The starting design is a nanobody set against an anti-sigma factor antagonist from Cyanophyceae, with all three of its CDR loops at the interface. Every structure and outcome here is computed: a model's assessment of the interface decides each verdict, and nothing has been measured in an assay.

Target: MPPIATNSIVKVVRPSDSLNGNKINSFLKEVSEAISTETKAVLINLQDVIFMDSSGLGAIVSAFKTVCSVGVRFAICSINDQVKMLFELTGMDQVFDIFADQDEFVSKVLLS

Starting nanobody: QVQLQESGGGLVQAGGSLRLSCAASGTIRSINIMGWYRQAPGKERELVASIKFSGSTRYADSVKGRFTISRDNAKNTVYLQMNSLKPEDTAVYYCAVGRFGNLRARDAYEYWGQGTQVTVSS

In silico complex, binder last:
Amino acid sequence: MPPIATNSIVKVVRPSDSLNGNKINSFLKEVSEAISTETKAVLINLQDVIFMDSSGLGAIVSAFKTVCSVGVRFAICSINDQVKMLFELTGMDQVFDIFADQDEFVSKVLLS
Amino acid sequence: QVQLQESGGGLVQAGGSLRLSCAASGTIRSINIMGWYRQAPGKERELVASIKFSGSTRYADSVKGRFTISRDNAKNTVYLQMNSLKPEDTAVYYCAVGRFGNLRARDAYEYWGQGTQVTVSS
């Protein structure tokens, strides 16, 4: 994998399991800490998230608002079919920029 | 602050084609959503097409199959290819962009262009 020539610029947050309960606060803290003056994008890598309910979706929406409000690009990658269905059912597929995987997103950011 | 510059409008015969362009400039860290709206005299401004950084698109039913939205992320430019134009397409076309990526919500668009006139004669 090529080094992210801008690895201080693209920050990846990768929750390690279901995004619920006590994990929401640590997730949102990690998203907030990923933002610096040099950050151009925050990528939420959901490859380890097997299941997401409404509280997990709320956390993603909160992260989206936080990141976009300061002019930083927000994207999601590596969602499974359950998460995809949840996004479609709630209309969040119209809101979020979703990529198949992290490499696809990084490549698109570098070509920008 | 974001500045939007539209181009490509004009007068065209029914059945013809036009290509609109809109370049965004200014103090921009990222643009997530870009779109085109139109407003005919006496009507509300309506969505024509929108596109996210990822390439996902949405079209008004009235333009599906005839119009194609695209974007060049390196140039922060959005395009609208309008084919098979009808007199009903006559309107002022507005470019709009925003930091939030809601393909449907007009409120997601924070910056608007001045508009470019498209007139389709029979």

Residues are numbered sequentially along each chain, without an antibody numbering scheme. CDR1 lies along the target's Gly71 and Arg73. CDR2 meets the strand carrying target Asp97 and Phe99 and the helix carrying Lys108 and Val109. CDR3 reaches two more target helices, at Phe64 and Cys68 and at Gln94 and Val95. Each variant changes one nanobody residue and is compared with the template, the best design so far.

Problem: Ser54 in CDR2 hydrogen bonds to target Asp97 through both backbone and side chain, and rests against Asp97 and Phe99. What does Ser54Arg do?

Solution: It brings a predicted loss, and the model cannot place the variant reliably. Arginine beside aspartate sounds attractive, but its long side chain probably cannot reproduce serine's short-range hydrogen bond.

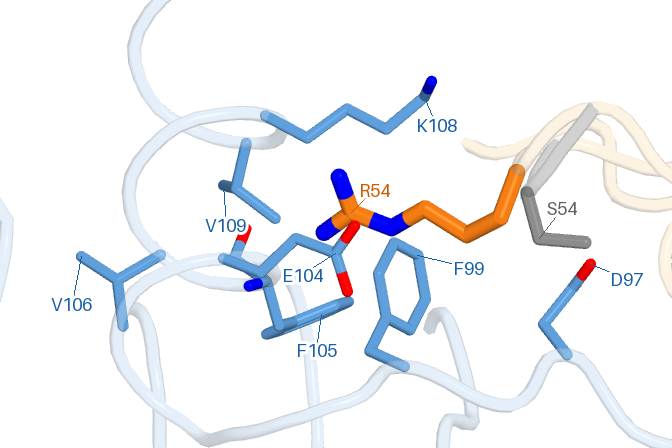
Ser54Arg overlaid on the template's pose, with the old side chain in gray, the new one in orange and target residues, including Asp97 and Phe99, in blue. In every panel, a dashed line is a polar contact in that particular model; the discussion ignores those that don't recur across predictions.

Problem: Phe53 in CDR2 nestles among target Arg73, Phe99, Lys108 and Val109. How does Phe53Leu fare?

Solution: The predicted loss is large, with no trustworthy pose. Leucine is hydrophobic too, but probably lacks the broad, flat surface needed to span these side chains.

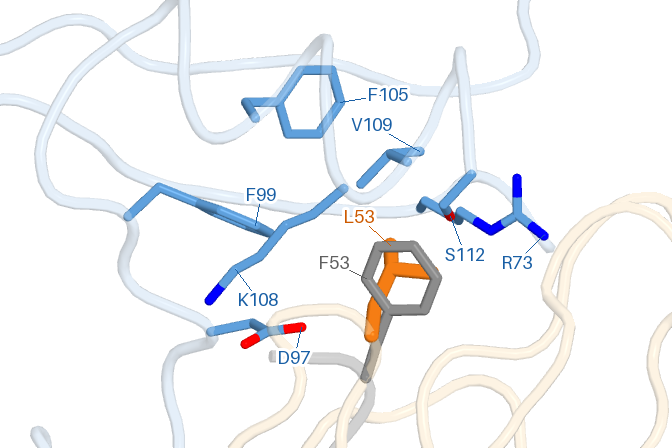
Phe53Leu beside target Arg73, Phe99, Lys108 and Val109.

Problem: What about Phe53Ile, which offers the same four target residues a side chain branched close to the backbone?

Solution: This too is a large predicted loss, and the placement is uncertain. Moving the branch apparently does nothing to replace the ring.

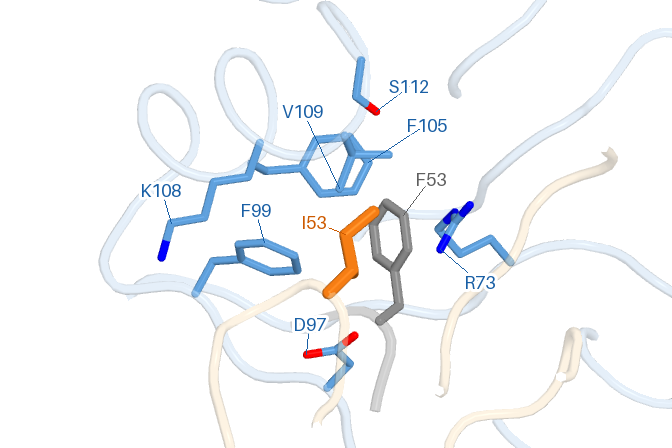
Phe53Ile with target Arg73, Phe99 and Val109.

Problem: Ser54Gly removes the side chain that bonds to target Asp97 and touches Phe99. What follows?

Solution: A large predicted loss follows, without a dependable pose. Glycine gives up the hydroxyl and adds flexibility, either of which could unsettle CDR2.

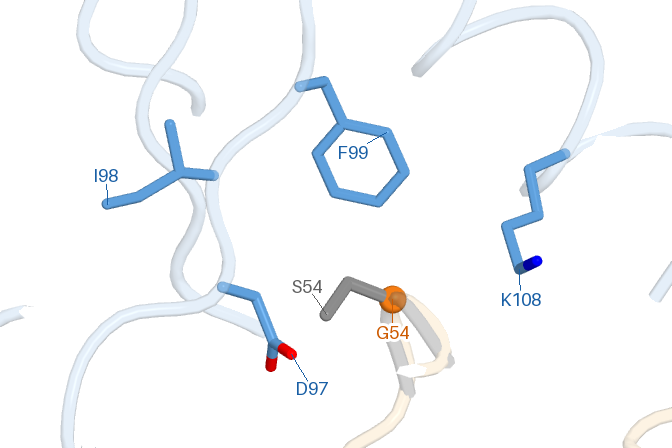
Ser54Gly overlaid on the template's pose near target Asp97 and Phe99.

Problem: Lys52 in CDR2 hydrogen bonds to the backbone of target Phe96 and lies against Asp97. What is the effect of Lys52Asn?

Solution: The variant shows a predicted loss and no settled binding mode. Short, polar asparagine may be a poor substitute for the carbon chain that lysine lays against Asp97.

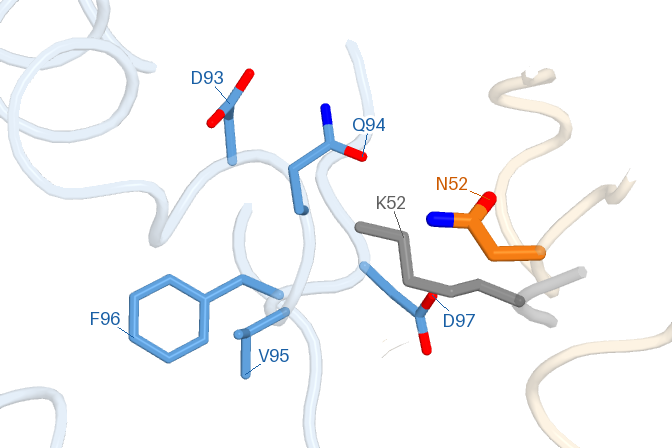
Lys52Asn near target Phe96 and Asp97.

Problem: Lys52Tyr puts an aromatic ring at that same spot by target Phe96 and Asp97. How does it compare?

Solution: It suffers a large predicted loss. There is no reliable pose to inspect, but a rigid ring may be too bulky here.

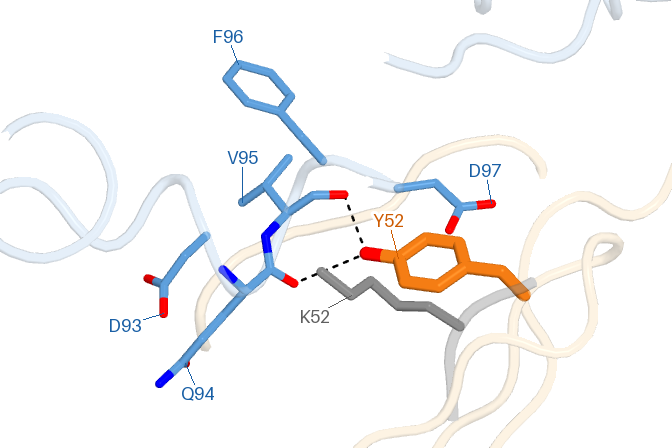
Lys52Tyr near target Gln94, Phe96 and Asp97.

Problem: Ser54Asn swaps the hydroxyl that bonds to target Asp97 for an amide. What happens?

Solution: The result is a predicted loss, again with an uncertain pose. Asparagine can donate hydrogen bonds, so the site seems to depend on serine's size and geometry as well as its polarity.

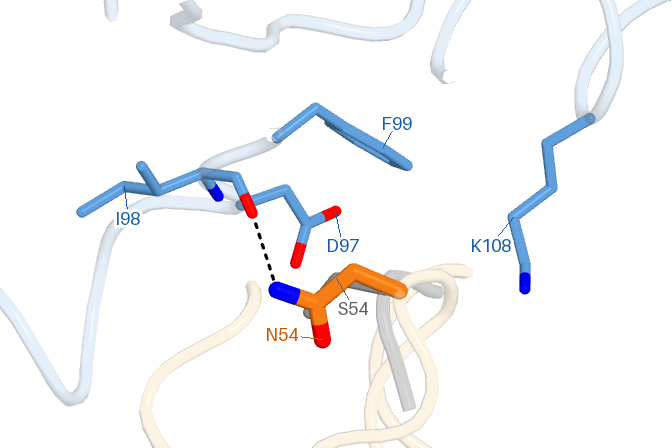
Ser54Asn beside target Asp97 and Phe99.

Problem: Arg104 in CDR3 only grazes target Gln94. What does Arg104Tyr do?

Solution: The prediction is essentially unchanged, so the template stays. Tyrosine settles against Gln94, while the nanobody's Arg99 loses its hydrogen bond to the backbone of target Ser69. The two effects may cancel.

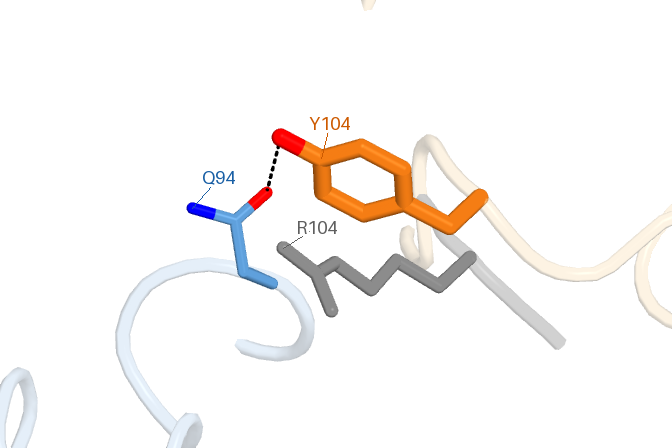
Arg104Tyr next to target Gln94.

Problem: Asn32 in CDR1 makes only faint contact with target Arg73 and Asp97. How does Asn32Arg fare?

Solution: It takes a large predicted loss and cannot be placed with confidence. A residue with little contact can still have little room, and arginine may crowd the interface or repel Arg73.

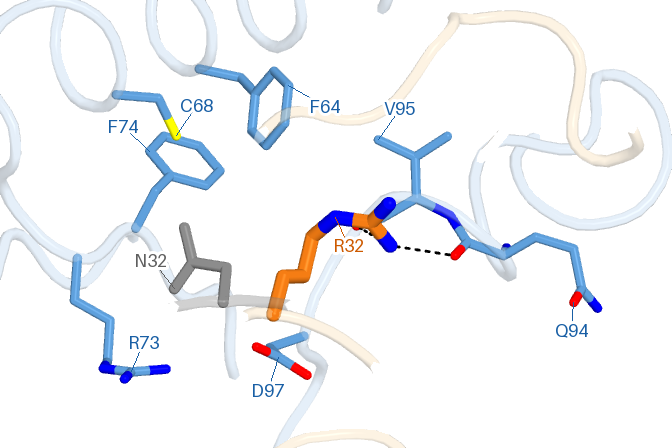
Asn32Arg with target Arg73, Val95 and Asp97.

Problem: Phe53Tyr adds a hydroxyl to the ring held among target Arg73, Phe99, Lys108 and Val109. What comes of it?

Solution: This small addition causes a large predicted loss, leaving no credible pose. The hydroxyl may clash, or be buried without a partner.

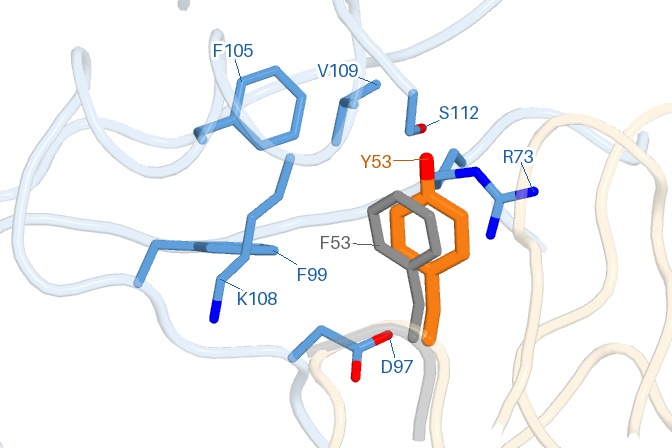
Phe53Tyr among target Arg73, Phe99, Phe105 and Val109.

Problem: Leu103 in CDR3 forms a backbone-to-backbone hydrogen bond with target Gln94. What is the effect of Leu103Arg?

Solution: It gives a predicted gain and becomes the template. Arg103 drops that bond and merely brushes target Val95. Elsewhere, Phe53 gains contact with target Phe105, while Ser54 and Asn102 ease away from target Asp97 and Val95, respectively. The contacts do not clearly explain the gain, though Phe53 may be better seated.

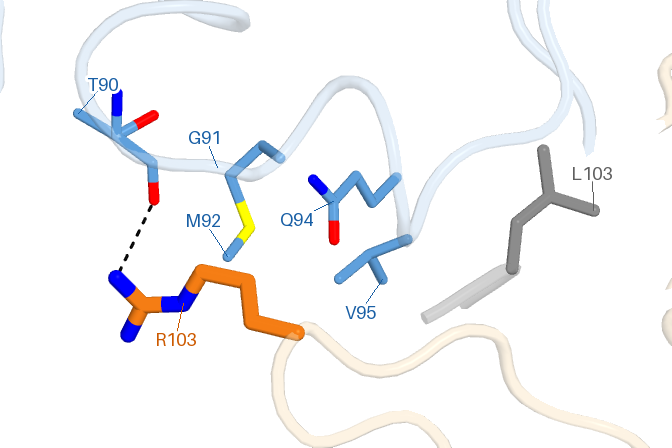
Leu103Arg near target Gln94 and Val95, with the earlier binder overlaid on the new pose.

Problem: In this template, Arg29 in CDR1 hydrogen bonds to the backbone of target Thr39. What does Arg29Phe do?

Solution: The prediction holds about level, and the change is not kept. The ring lies against target Gly71, and the nanobody's Ser30 gains a backbone bond to that glycine. These contacts plausibly offset the lost bond.

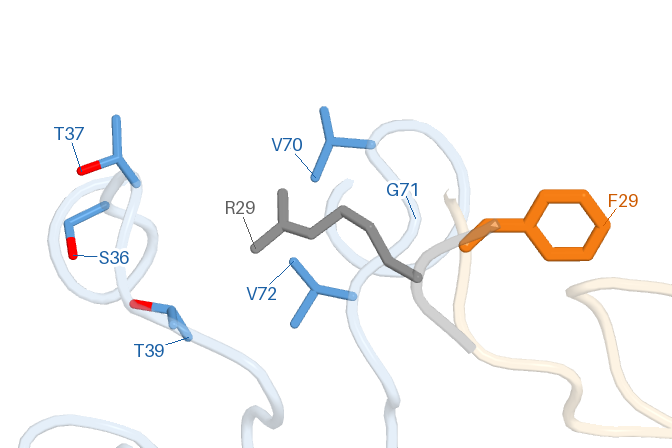
Arg29Phe near target Thr39 and Gly71.

Problem: Asn102 in CDR3 now only skims target Val95. How does Asn102Asp fare?

Solution: A predicted gain makes this the new template, carrying Asn102Asp/Leu103Arg. Aspartate touches target Gln94 and Val95 only lightly, so direct contacts do not account for the result. Its charge might help organize the arginine-rich CDR3, but that is speculation.

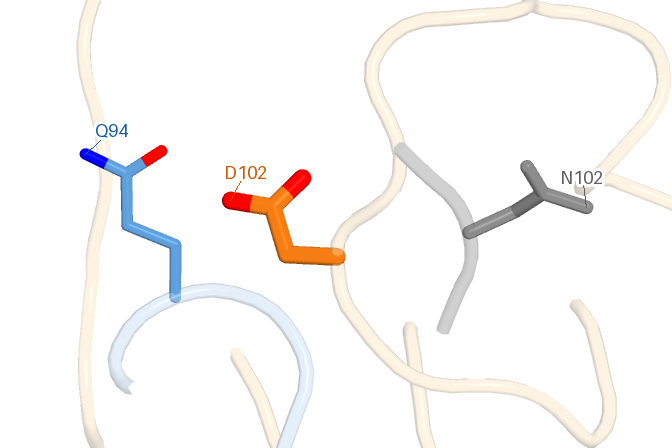
Asn102Asp near target Gln94, with the earlier binder overlaid on the new pose.

Problem: Phe53 now contacts target Arg73, Phe99, Lys108, Val109 and Ser112, and its backbone bonds to Asp97. What happens with Phe53Trp?

Solution: The model returns a large predicted loss and no convincing pose. The double ring is probably too big for a space that suits phenylalanine.

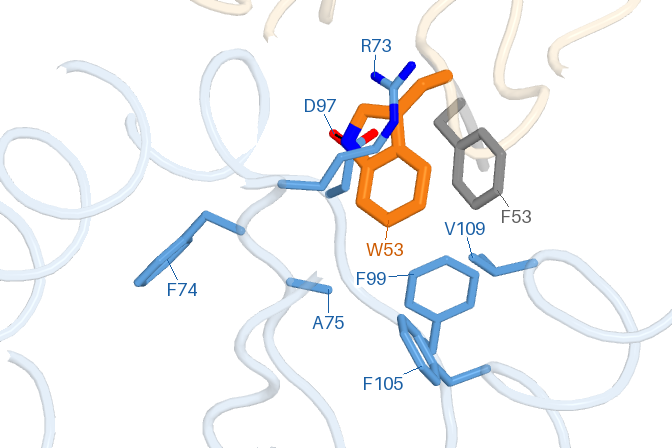
Phe53Trp among target Arg73, Phe99, Phe105 and Val109.

Problem: Phe53Glu places a negative charge where the ring meets target Arg73, Lys108 and their hydrophobic neighbors. What is the outcome?

Solution: It is a large predicted loss, even though glutamate forms a salt bridge with Arg73. It keeps the backbone bond to target Asp97 and the contact with Val109, but loses the other packing and sits close to Asp97's like charge. The nanobody's Ser54 and Asn73 gain bonds to target Lys108, while its Ser30, Ile31 and Arg99 lose bonds to target Gly71, Arg73 and Cys68, respectively. A salt bridge apparently cannot replace the ring's fit.

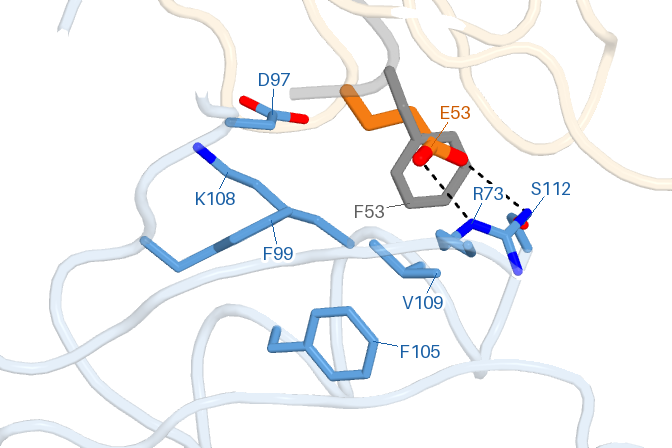
Phe53Glu with target Arg73, Asp97 and Val109.

Problem: Phe53Pro alters both the side chain beside target Phe99 and the backbone that bonds to Asp97. How does it do?

Solution: The predicted loss is large, and the pose unresolved. Proline has no aromatic surface or backbone NH, and it may also distort the loop.

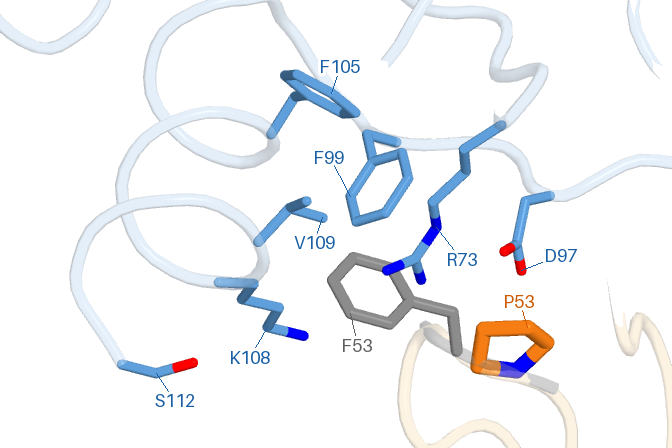
Phe53Pro near target Asp97 and Phe99.

Problem: Ser30 in CDR1 hydrogen bonds to the backbone of target Gly71 and leans on Arg73. What does Ser30Lys do?

Solution: It produces a predicted loss. Lysine touches Gly71 but keeps neither the bond nor the Arg73 contact. Ser54 and Arg103 gain backbone bonds to target Lys108 and Gln94, respectively, while Arg99 loses its bonds to target Cys68 and Ser69. A long, positive side chain probably suits this spot poorly, with target Lys40 and Arg73 nearby.

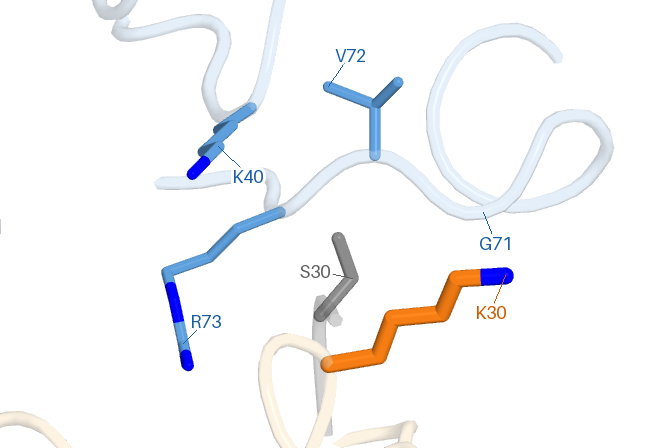
Ser30Lys near target Lys40, Gly71 and Arg73.

Problem: Phe53His sets a smaller, polar aromatic ring among target Arg73, Phe99, Lys108 and Val109. How does it compare?

Solution: Histidine incurs a large predicted loss, with no reliable placement. Aromatic character alone seems insufficient without phenylalanine's size and nonpolar surface.

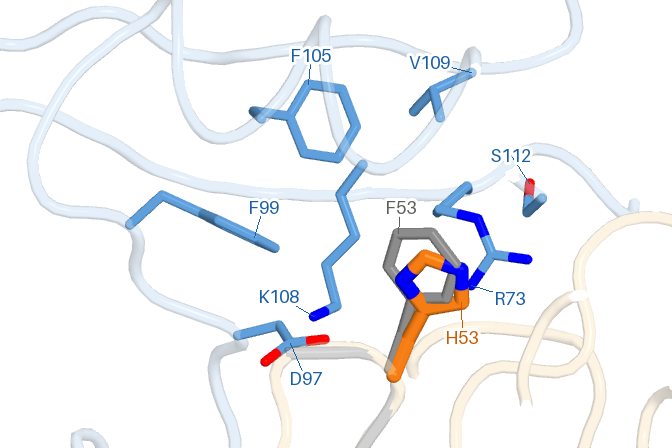
Phe53His overlaid on the template's pose among target Arg73, Phe99 and Val109.

Problem: Lys52 now hydrogen bonds to the backbones of target Asp93, Gln94 and Phe96, and rests against Asp97. What is the effect of Lys52Leu?

Solution: The predicted gain is large, and the change is kept. Leucine gives up those bonds but stays against Asp97. Arg103 gains backbone and side-chain bonds to target Gln94, and Ser54 gains a backbone bond to target Lys108, while Arg99 loses its bonds to target Cys68 and Ser69. Leucine may supply packing without the cost of burying a charge, while being less polar than asparagine and less bulky than tyrosine. Those two were tried on an earlier template, so the comparison is imperfect.

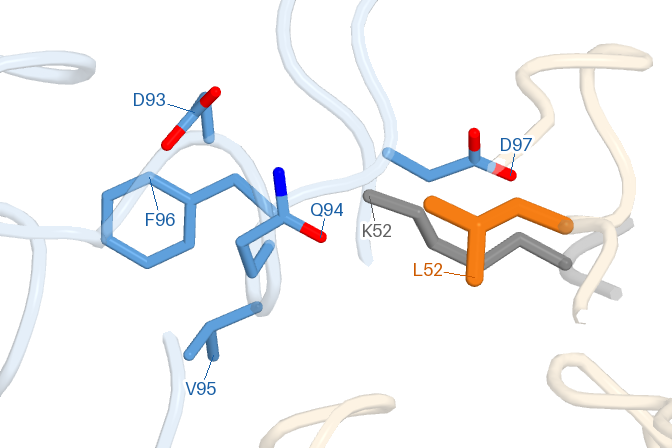
Lys52Leu beside target Gln94, Phe96 and Asp97.

The best design overall carries Lys52Leu/Asn102Asp/Leu103Arg. It shows a large predicted gain over the start, and its interface is modelled with confidence.

Final nanobody: QVQLQESGGGLVQAGGSLRLSCAASGTIRSINIMGWYRQAPGKERELVASILFSGSTRYADSVKGRFTISRDNAKNTVYLQMNSLKPEDTAVYYCAVGRFGDRRARDAYEYWGQGTQVTVSS

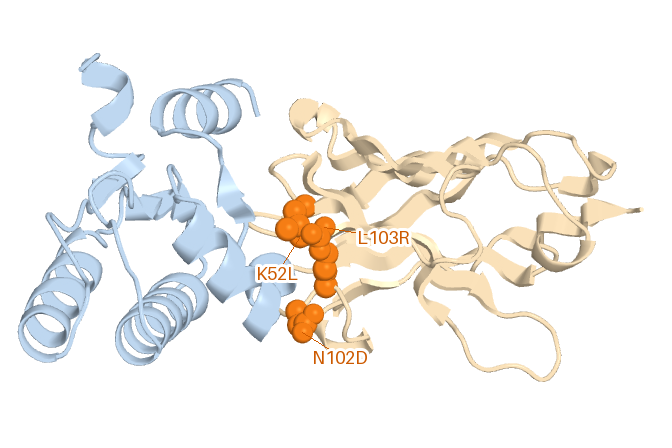
The final complex, with the target in pale blue, the nanobody in pale orange and the changed side chains as orange spheres.

What the predictions favor against this target is, above all, a closely fitted CDR2. Nanobody position 53 wants phenylalanine among target Arg73, Phe99, Lys108 and Val109, and every replacement tried brings a large predicted loss. Position 54 wants serine's small hydroxyl at target Asp97. Position 52 does best with leucine, a medium-sized hydrophobic residue, against that same aspartate.

In CDR3, the predictions favor Asp102 and Arg103 by target Gln94 and Val95, although the reasons are less clear. Phe100 covers target Phe64 and Cys68 but was never varied. In CDR1, serine is preferred to lysine at position 30. Positions 29 and 104 are more forgiving, each accepting an aromatic residue in place of arginine.

The predictions argue against long, positive side chains at nanobody positions 30, 32 and 54, against asparagine or tyrosine at 52, and against trading a well-fitted side chain for a tempting charge pair.